# Nanobody variants against a Spirochaetota histidine kinase

Target, a histidine kinase from Spirochaetota (possibly a single domain): MHICIDDYLLDIVQNSFEADSSYVELAVDQTESRFTCTVRDNGKGMDAEVQKRVLDPFYTDGKKHAKRKVGLGLPFLNQACEACGGTFALHSEVGVGTTVEFSFNLAHLDAPPLGDLCATFVILLAHPLAKDFVIKRTIHTAKGSTGYRLDKQELEEVLGPLTTSGTLNLLKEYVASQEDDVRKYYVNPDAHKNKAPLSKQQEM

Starting binder, a 116-residue nanobody: EVKLVESGGGLVQPGGSLRLSCAASGSLFALFPIGWYRQTPGKQRDLVADILGLILAFYGDSVKGRFTISRDNTKNTVYLQMNSLKPEDTAVYYCYGEDFGDKDYWGQGTQVTVSS

Folding the sequences together gives this model.
Amino acid sequence: MHICIDDYLLDIVQNSFEADSSYVELAVDQTESRFTCTVRDNGKGMDAEVQKRVLDPFYTDGKKHAKRKVGLGLPFLNQACEACGGTFALHSEVGVGTTVEFSFNLAHLDAPPLGDLCATFVILLAHPLAKDFVIKRTIHTAKGSTGYRLDKQELEEVLGPLTTSGTLNLLKEYVASQEDDVRKYYVNPDAHKNKAPLSKQQEM
Amino acid sequence: EVKLVESGGGLVQPGGSLRLSCAASGSLFALFPIGWYRQTPGKQRDLVADILGLILAFYGDSVKGRFTISRDNTKNTVYLQMNSLKPEDTAVYYCYGEDFGDKDYWGQGTQVTVSS
């Protein structure tokens, strides 16, 4: 079994939905050699003892780098990031929420493949526990950045509930179009020079 | 209500250094994206540096290697250390942050002028 980066995204974002969150945000940032994910939620949070327990690699079936998709924990993600020269960080506060930041060095031999980000985004947007959920996708180059934003509430206002095959097909086409634009920029960044995400520009 | 207050701007000679500070209100600072943008007249705001998650910093191409962003969660403050300043760095520098619910906050801006 081969575990992709998107398998980790599914697991981590699902934890946020299950944390009694009213708001979850997934940021997916890519530079030339680094793929960074940040998941923020306003759920229950974790105290220091719970944080120690969820980071304990001995909490699972030993120190195996198991390729199990269901029940991937933070220790497996941390190990996968470290194995490729990436990073892992966790901050959590009871009654406030949780942030998980993790990165993979894509140039490293041991980096997992990206997987199918578009399919993963659709699964997460259509997730039954998702409430206010936003995905921010950004690619950065030395010459600029580009990206897109997928807001579940806005998408449901335009498409209707994300529960029917017709609506999900429209969503799949929309997400694929957005990712295709980002992928073209990554391959030829000079074509999209100095483009910044609209949400970071202030009205003056 | 979240407020961002910048300080540390001013006039400096080329090759000089400045340290900008941005103080944020509230105890939620550690969980929020925060960073710096700058704007020259007639142009859109450009990313200078940010910390979108917890520890990883991102930099605009023109400032890599010269500027360093850091966050002190005990003081609810983000810093921008600007070294080897050039005339092209002359701009209004804005602190930027957001909270849960995707609400954006901007400071008032602080002028940095690099001139002999």

The site lay mostly on the target's β-strands. The binder's CDR1 sat against target Arg40, His91 and Val96, CDR2 ran beside Ala89 and Glu101, and CDR3 reached Tyr23, Lys136 and Arg149. The binder's framework met the target's C-terminal region around Lys200.

All structures and binding outcomes here were predicted by computer, not measured. Numbering is sequential along each chain and follows no antibody scheme. Mutations were always in the binder, and each variant was compared with its parent sequence, the best design up to that point.

1. Aspartate 104 in CDR3, which had no stable contact with the target, was mutated to tyrosine. The mutation left predicted binding about as it was, and the parent sequence was kept. The new ring rested against target Gln201, a peripheral contact that apparently added little.

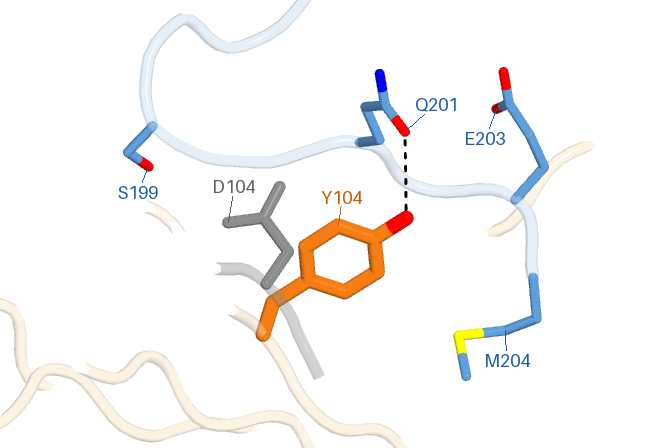
Aspartate 104 to tyrosine near target Ser199, Gln201, Glu203 and Met204, with the old side chain in gray, the new one in orange and target residues in blue. In every panel, a dashed line is a polar contact in that particular model; the description keeps to bonds found in a majority of the models.

2. Alanine 30 to tyrosine was combined with leucine 54 to tryptophan. Ala30 had touched target His91, while Leu54 had lain against target Ala89, Leu90, His91, Thr99 and Glu101, with a backbone hydrogen bond to Glu101. Computationally, the variant bound less favorably than the parent sequence and was dropped. It could not be placed reliably on the target. Either large ring may have crowded the surface around His91.

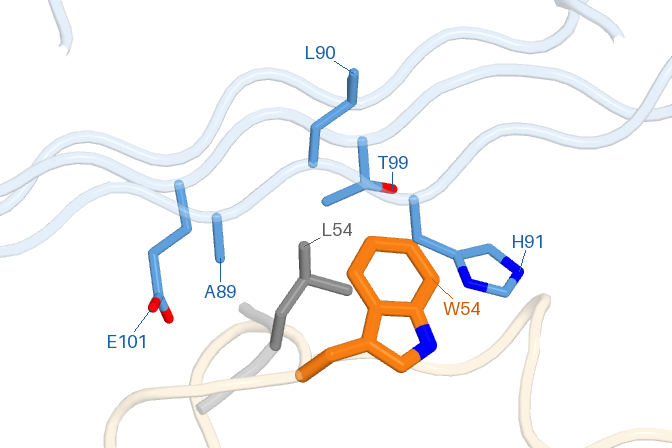
Leucine 54 to tryptophan, overlaid on the parent's pose, with target Ala89, Leu90, His91, Thr99 and Glu101.

3. Leucine 54 to tryptophan was next paired with leucine 56 to isoleucine. Leu56 had contacted target Thr36 and, like Leu54, hydrogen-bonded through its backbone to target Glu101. Predicted recognition of the target was poorer, so the parent sequence stayed. The binding geometry was uncertain. Both losing variants shared Trp54, which suggested limited room there, although it was never tested alone.

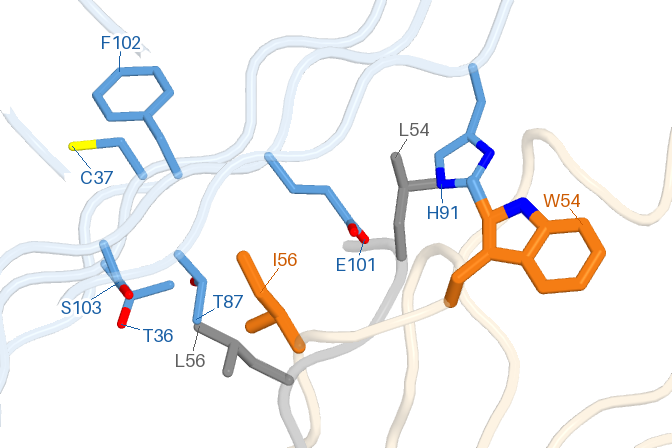
Leucine 54 to tryptophan and leucine 56 to isoleucine, near target Thr36, Thr87, His91 and Glu101.

4. Phenylalanine 32 to isoleucine was made together with tyrosine 96 to phenylalanine. Phe32 had grazed target Arg40, and Tyr96 had leaned against target Lys200. The pair reduced predicted binding and was not retained. No dependable pose emerged. Losing an aromatic ring beside the arginine or a hydroxyl near the lysine could each have mattered.

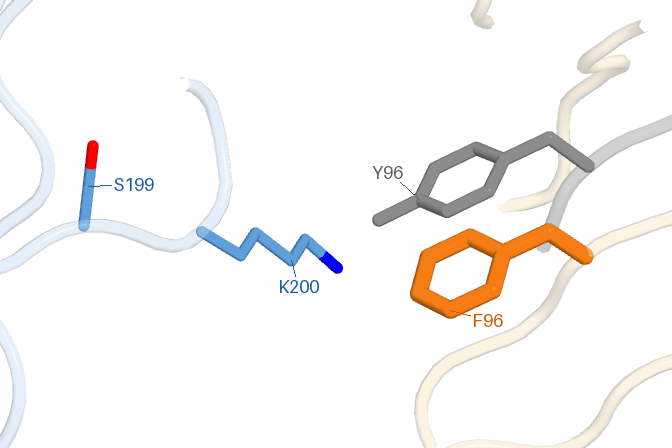
Tyrosine 96 to phenylalanine beside target Ser199 and Lys200.

5. Glycine 101 in CDR3, only lightly in touch with target Tyr23, was mutated to glutamate. This was expected to weaken binding, and the glycine was kept. The variant's placement was unresolved, but a new carboxylate may have been repelled by acidic target residues such as Glu25, which already lay close to binder Glu98 and Asp102.

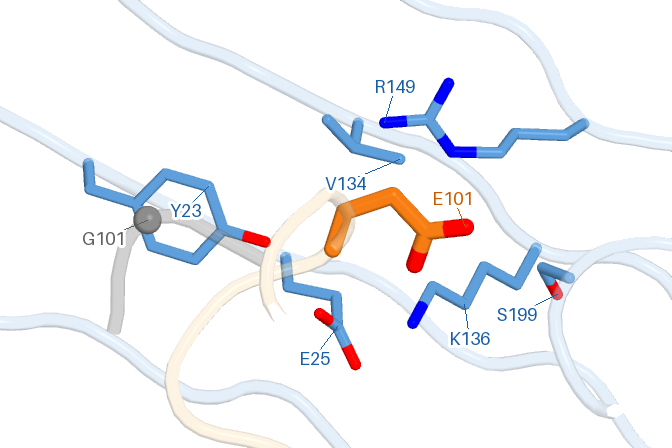
Glycine 101 to glutamate, overlaid on the parent's pose, with target Tyr23, Glu25, Lys136 and Arg149.

6. Leucine 54 to lysine and leucine 56 to lysine replaced the two CDR2 side chains that had flanked target Glu101. The mutations weakened predicted binding and were discarded. The model found no convincing arrangement of the complex. Despite the nearby acid, this surface probably suited nonpolar contact better than charged side chains, which are costly to strip of water.

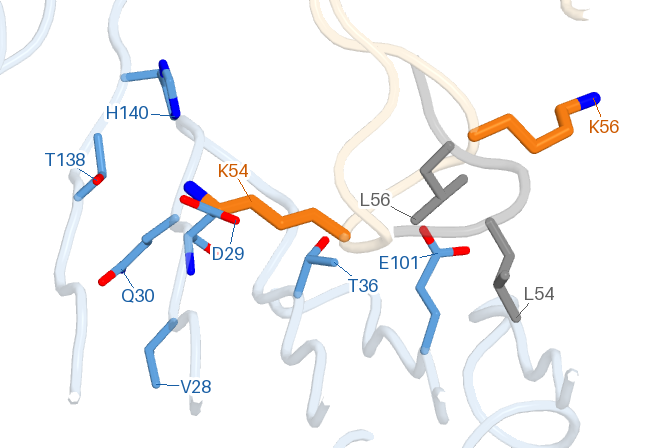
Leucine 54 to lysine and leucine 56 to lysine, overlaid on the parent's pose, with target Asp29, Thr36, Glu101 and His140.

7. Aspartate 102 was mutated to glycine. It had formed salt bridges with target Lys136 and Arg149 while sitting near the like charge of target Glu25. In the model, the variant compared unfavorably with the parent sequence, which was retained. Its pose was doubtful. The lost salt bridges likely outweighed any relief from repulsion, and glycine may also have loosened the loop.

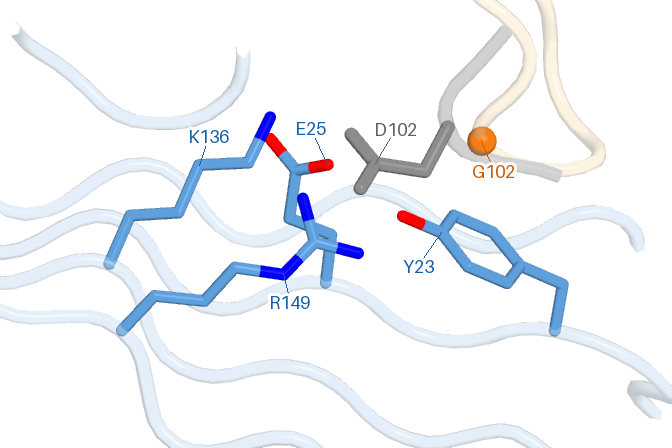
Aspartate 102 to glycine, with target Tyr23, Glu25, Lys136 and Arg149.

8. Isoleucine 55 to lysine was paired with leucine 56 to asparagine. Ile55 had touched target Ala89 and Leu56 target Thr36, and both backbones had bonded to target Glu101. Computed recognition was poorer, and neither mutation was kept. No trustworthy pose was obtained. As in variant 6, polar replacements may have undermined the nonpolar contacts around those backbone bonds.

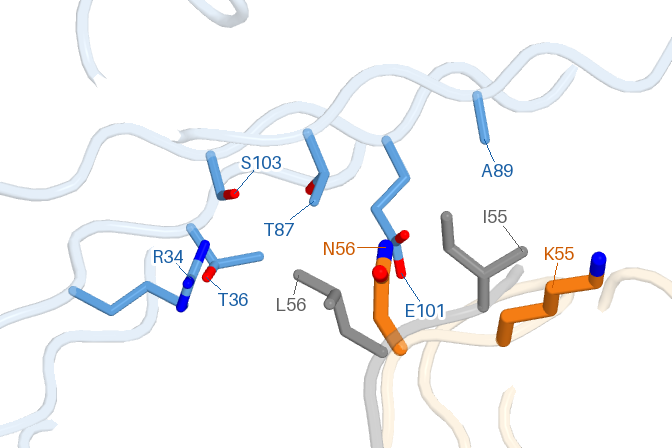
Isoleucine 55 to lysine and leucine 56 to asparagine, overlaid on the parent's pose, with target Thr36, Thr87, Ala89 and Glu101.

9. Isoleucine 34 to valine was combined with glycine 101 to arginine. Ile34 had made no lasting target contact, and Gly101 had only brushed target Tyr23. Together they boosted predicted binding, and this variant became the parent sequence. Arg101 lay along Tyr23 and formed a salt bridge with target Asp132, while Val34 stayed off the interface. Elsewhere, binder Leu31 gained target Thr98 and binder Phe58 lost target Asp29. An acidic neighborhood would fit both this result and that of Glu101 in the binder, but the arginine's contribution was not isolated.

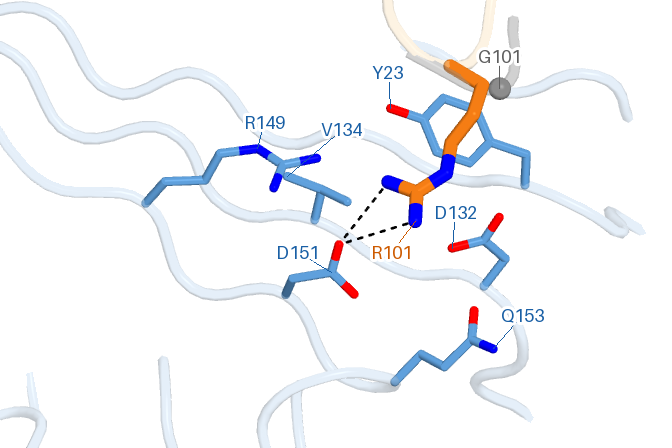
Glycine 101 to arginine, with target Tyr23, Asp132, Arg149 and Asp151.

10. Alanine 30 to serine and proline 33 to isoleucine altered CDR1 residues that had touched target His91 and Arg40, respectively. The pair was expected to weaken binding greatly and was set aside. The complex could not be modelled with confidence. Proline may have held the loop in shape, though the more polar serine could also have contributed.

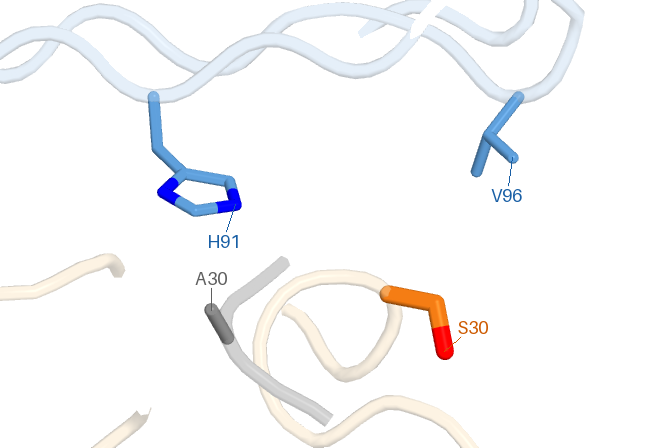
Alanine 30 to serine, overlaid on the parent's pose, with target His91 and Val96.

11. Phenylalanine 58 to isoleucine was made with aspartate 104 to histidine. Phe58 had by then been resting against target Thr31, and Asp104 still lacked a steady partner. The mutations strengthened predicted binding by a large margin, and both entered the parent sequence. Ile58 met target His140, His104 touched target Glu203, and binder Asp50 gained a salt bridge with target Lys200. The smaller side chain at 58 may have let the binder settle closer.

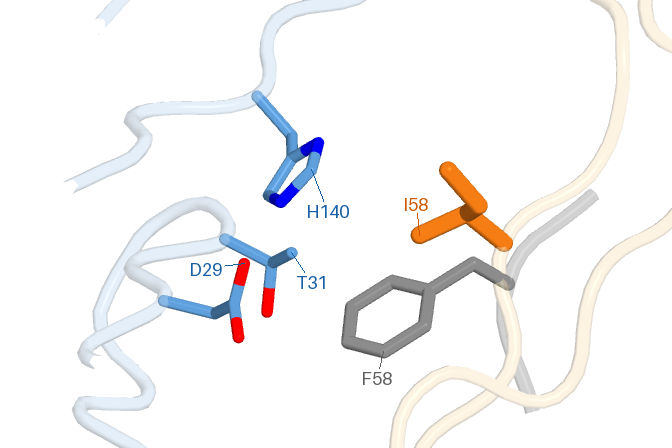
Phenylalanine 58 to isoleucine, with target Asp29, Thr31 and His140.

12. Histidine 104, in contact with target Glu203, was mutated back to aspartate. Computationally, this variant bound comparably to the parent sequence, so His104 remained. Asp104 barely reached target Ser199, while binder Gln44, Tyr94 and Trp106 picked up target Gln201, Met204 and Lys200, respectively. Because the reversion made little difference, Ile58 appeared to account for the previous gain.

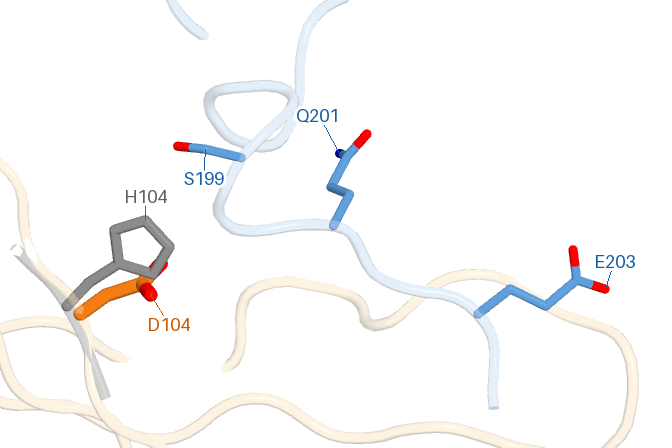
Histidine 104 to aspartate, with target Ser199, Gln201 and Glu203.

13. Leucine 52 in CDR2, whose backbone had hydrogen-bonded to target Arg40, was mutated to glutamine. Predicted recognition was far poorer, and the leucine was kept. Gln52 lacked that bond and only skimmed target Asp29 and Thr38. Binder Phe32 also lost Arg40, although binder Leu31 gained target Val96. The polar side chain probably shifted the loops that held the arginine.

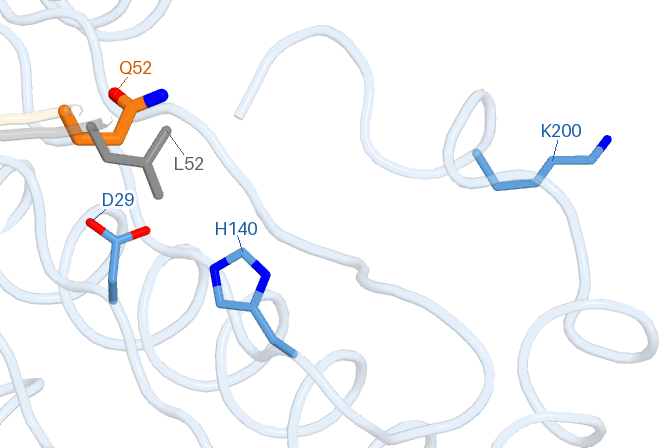
Leucine 52 to glutamine, with target Asp29, His140 and Lys200.

14. Leucine 31 was mutated to glycine. It had contacted target His91, Gly97, Thr98 and Thr99, with backbone hydrogen bonds to Arg40 and Thr99. The mutation boosted predicted binding and was carried into the parent sequence. Gly31 kept only the bond to Arg40, and binder Leu28 lost target Val96, but binder Phe29 gained target His91, Glu93 and Val96. Removing the side chain seemingly let CDR1 rearrange so that the aromatic ring covered this patch.

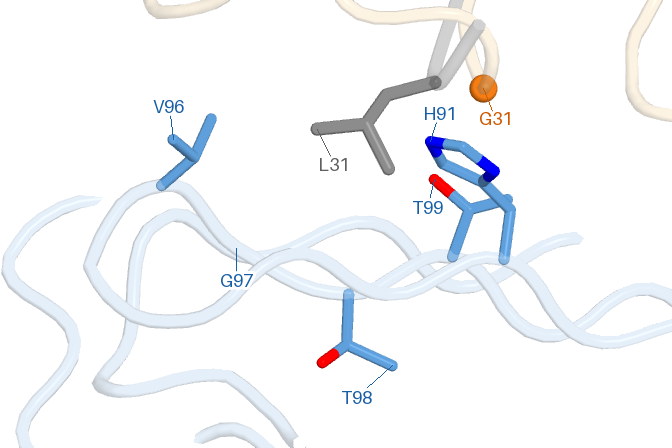
Leucine 31 to glycine, with target His91, Val96, Gly97, Thr98 and Thr99.

15. Glycine 53 to asparagine was combined with aspartate 102 to leucine. Gly53 had lightly touched target Arg40 and Glu101, and Asp102 had paired with target Lys136 and Arg149. The variant was expected to bind much more weakly and was dropped. Asn53 hydrogen-bonded to target Thr38, while Leu102 touched both basic residues without matching their charge. Binder Phe29, Leu56 and Arg101 lost their contacts with target Gly97, Asp29 and Ser22, respectively. Losing the salt bridges was a plausible cause, consistent with variant 7, but crowding by Asn53 could not be excluded.

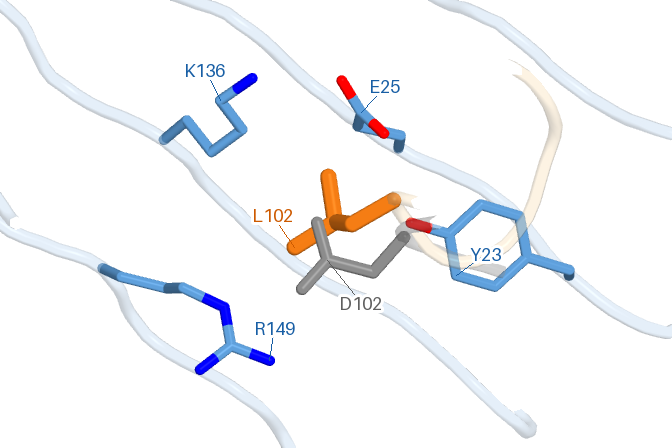
Aspartate 102 to leucine, with target Tyr23, Glu25, Lys136 and Arg149.

The best design was variant 14, which carried Gly31, Val34, Ile58, Arg101 and His104. Its interface was modelled with confidence, and it was predicted to bind far better than the starting nanobody.

Final sequence: EVKLVESGGGLVQPGGSLRLSCAASGSLFAGFPVGWYRQTPGKQRDLVADILGLILAIYGDSVKGRFTISRDNTKNTVYLQMNSLKPEDTAVYYCYGEDFRDKHYWGQGTQVTVSS

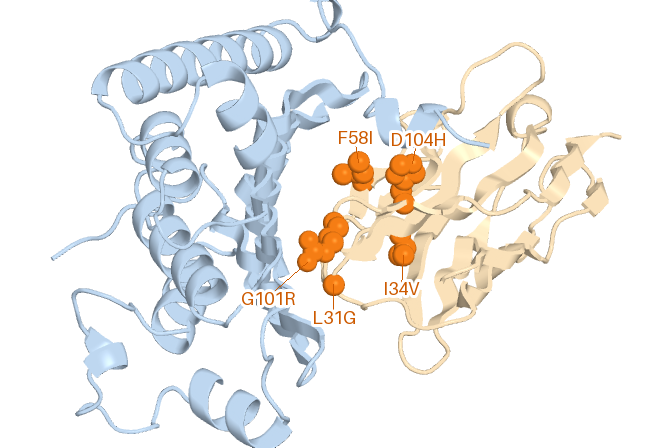
The final complex, with the target in pale blue, the binder in pale orange and side chains that differ from the start as orange spheres.

Overall, the predictions favored a nonpolar CDR2, with binder Leu54, Ile55 and Leu56 covering the strands around target Ala89 and Thr36 and bonding through their backbones to target Glu101. They also favored Leu52 beside target Arg40 and isoleucine over phenylalanine at 58, against target His140. In CDR1, glycine at 31 went with Phe29 covering target His91 and Val96, while Pro33 stayed against Arg40.

In CDR3, the favored pattern was complementary charge: binder Arg101 toward target Asp132, and binder Asp102 toward target Lys136 and Arg149. Position 104 tolerated aspartate, tyrosine and histidine. The predictions argued against glutamine at 52, glutamate at 101 and loss of the acid at 102. On the evidence of paired mutations only, they also disfavored tryptophan at 54 and polar or charged side chains at 54 to 56.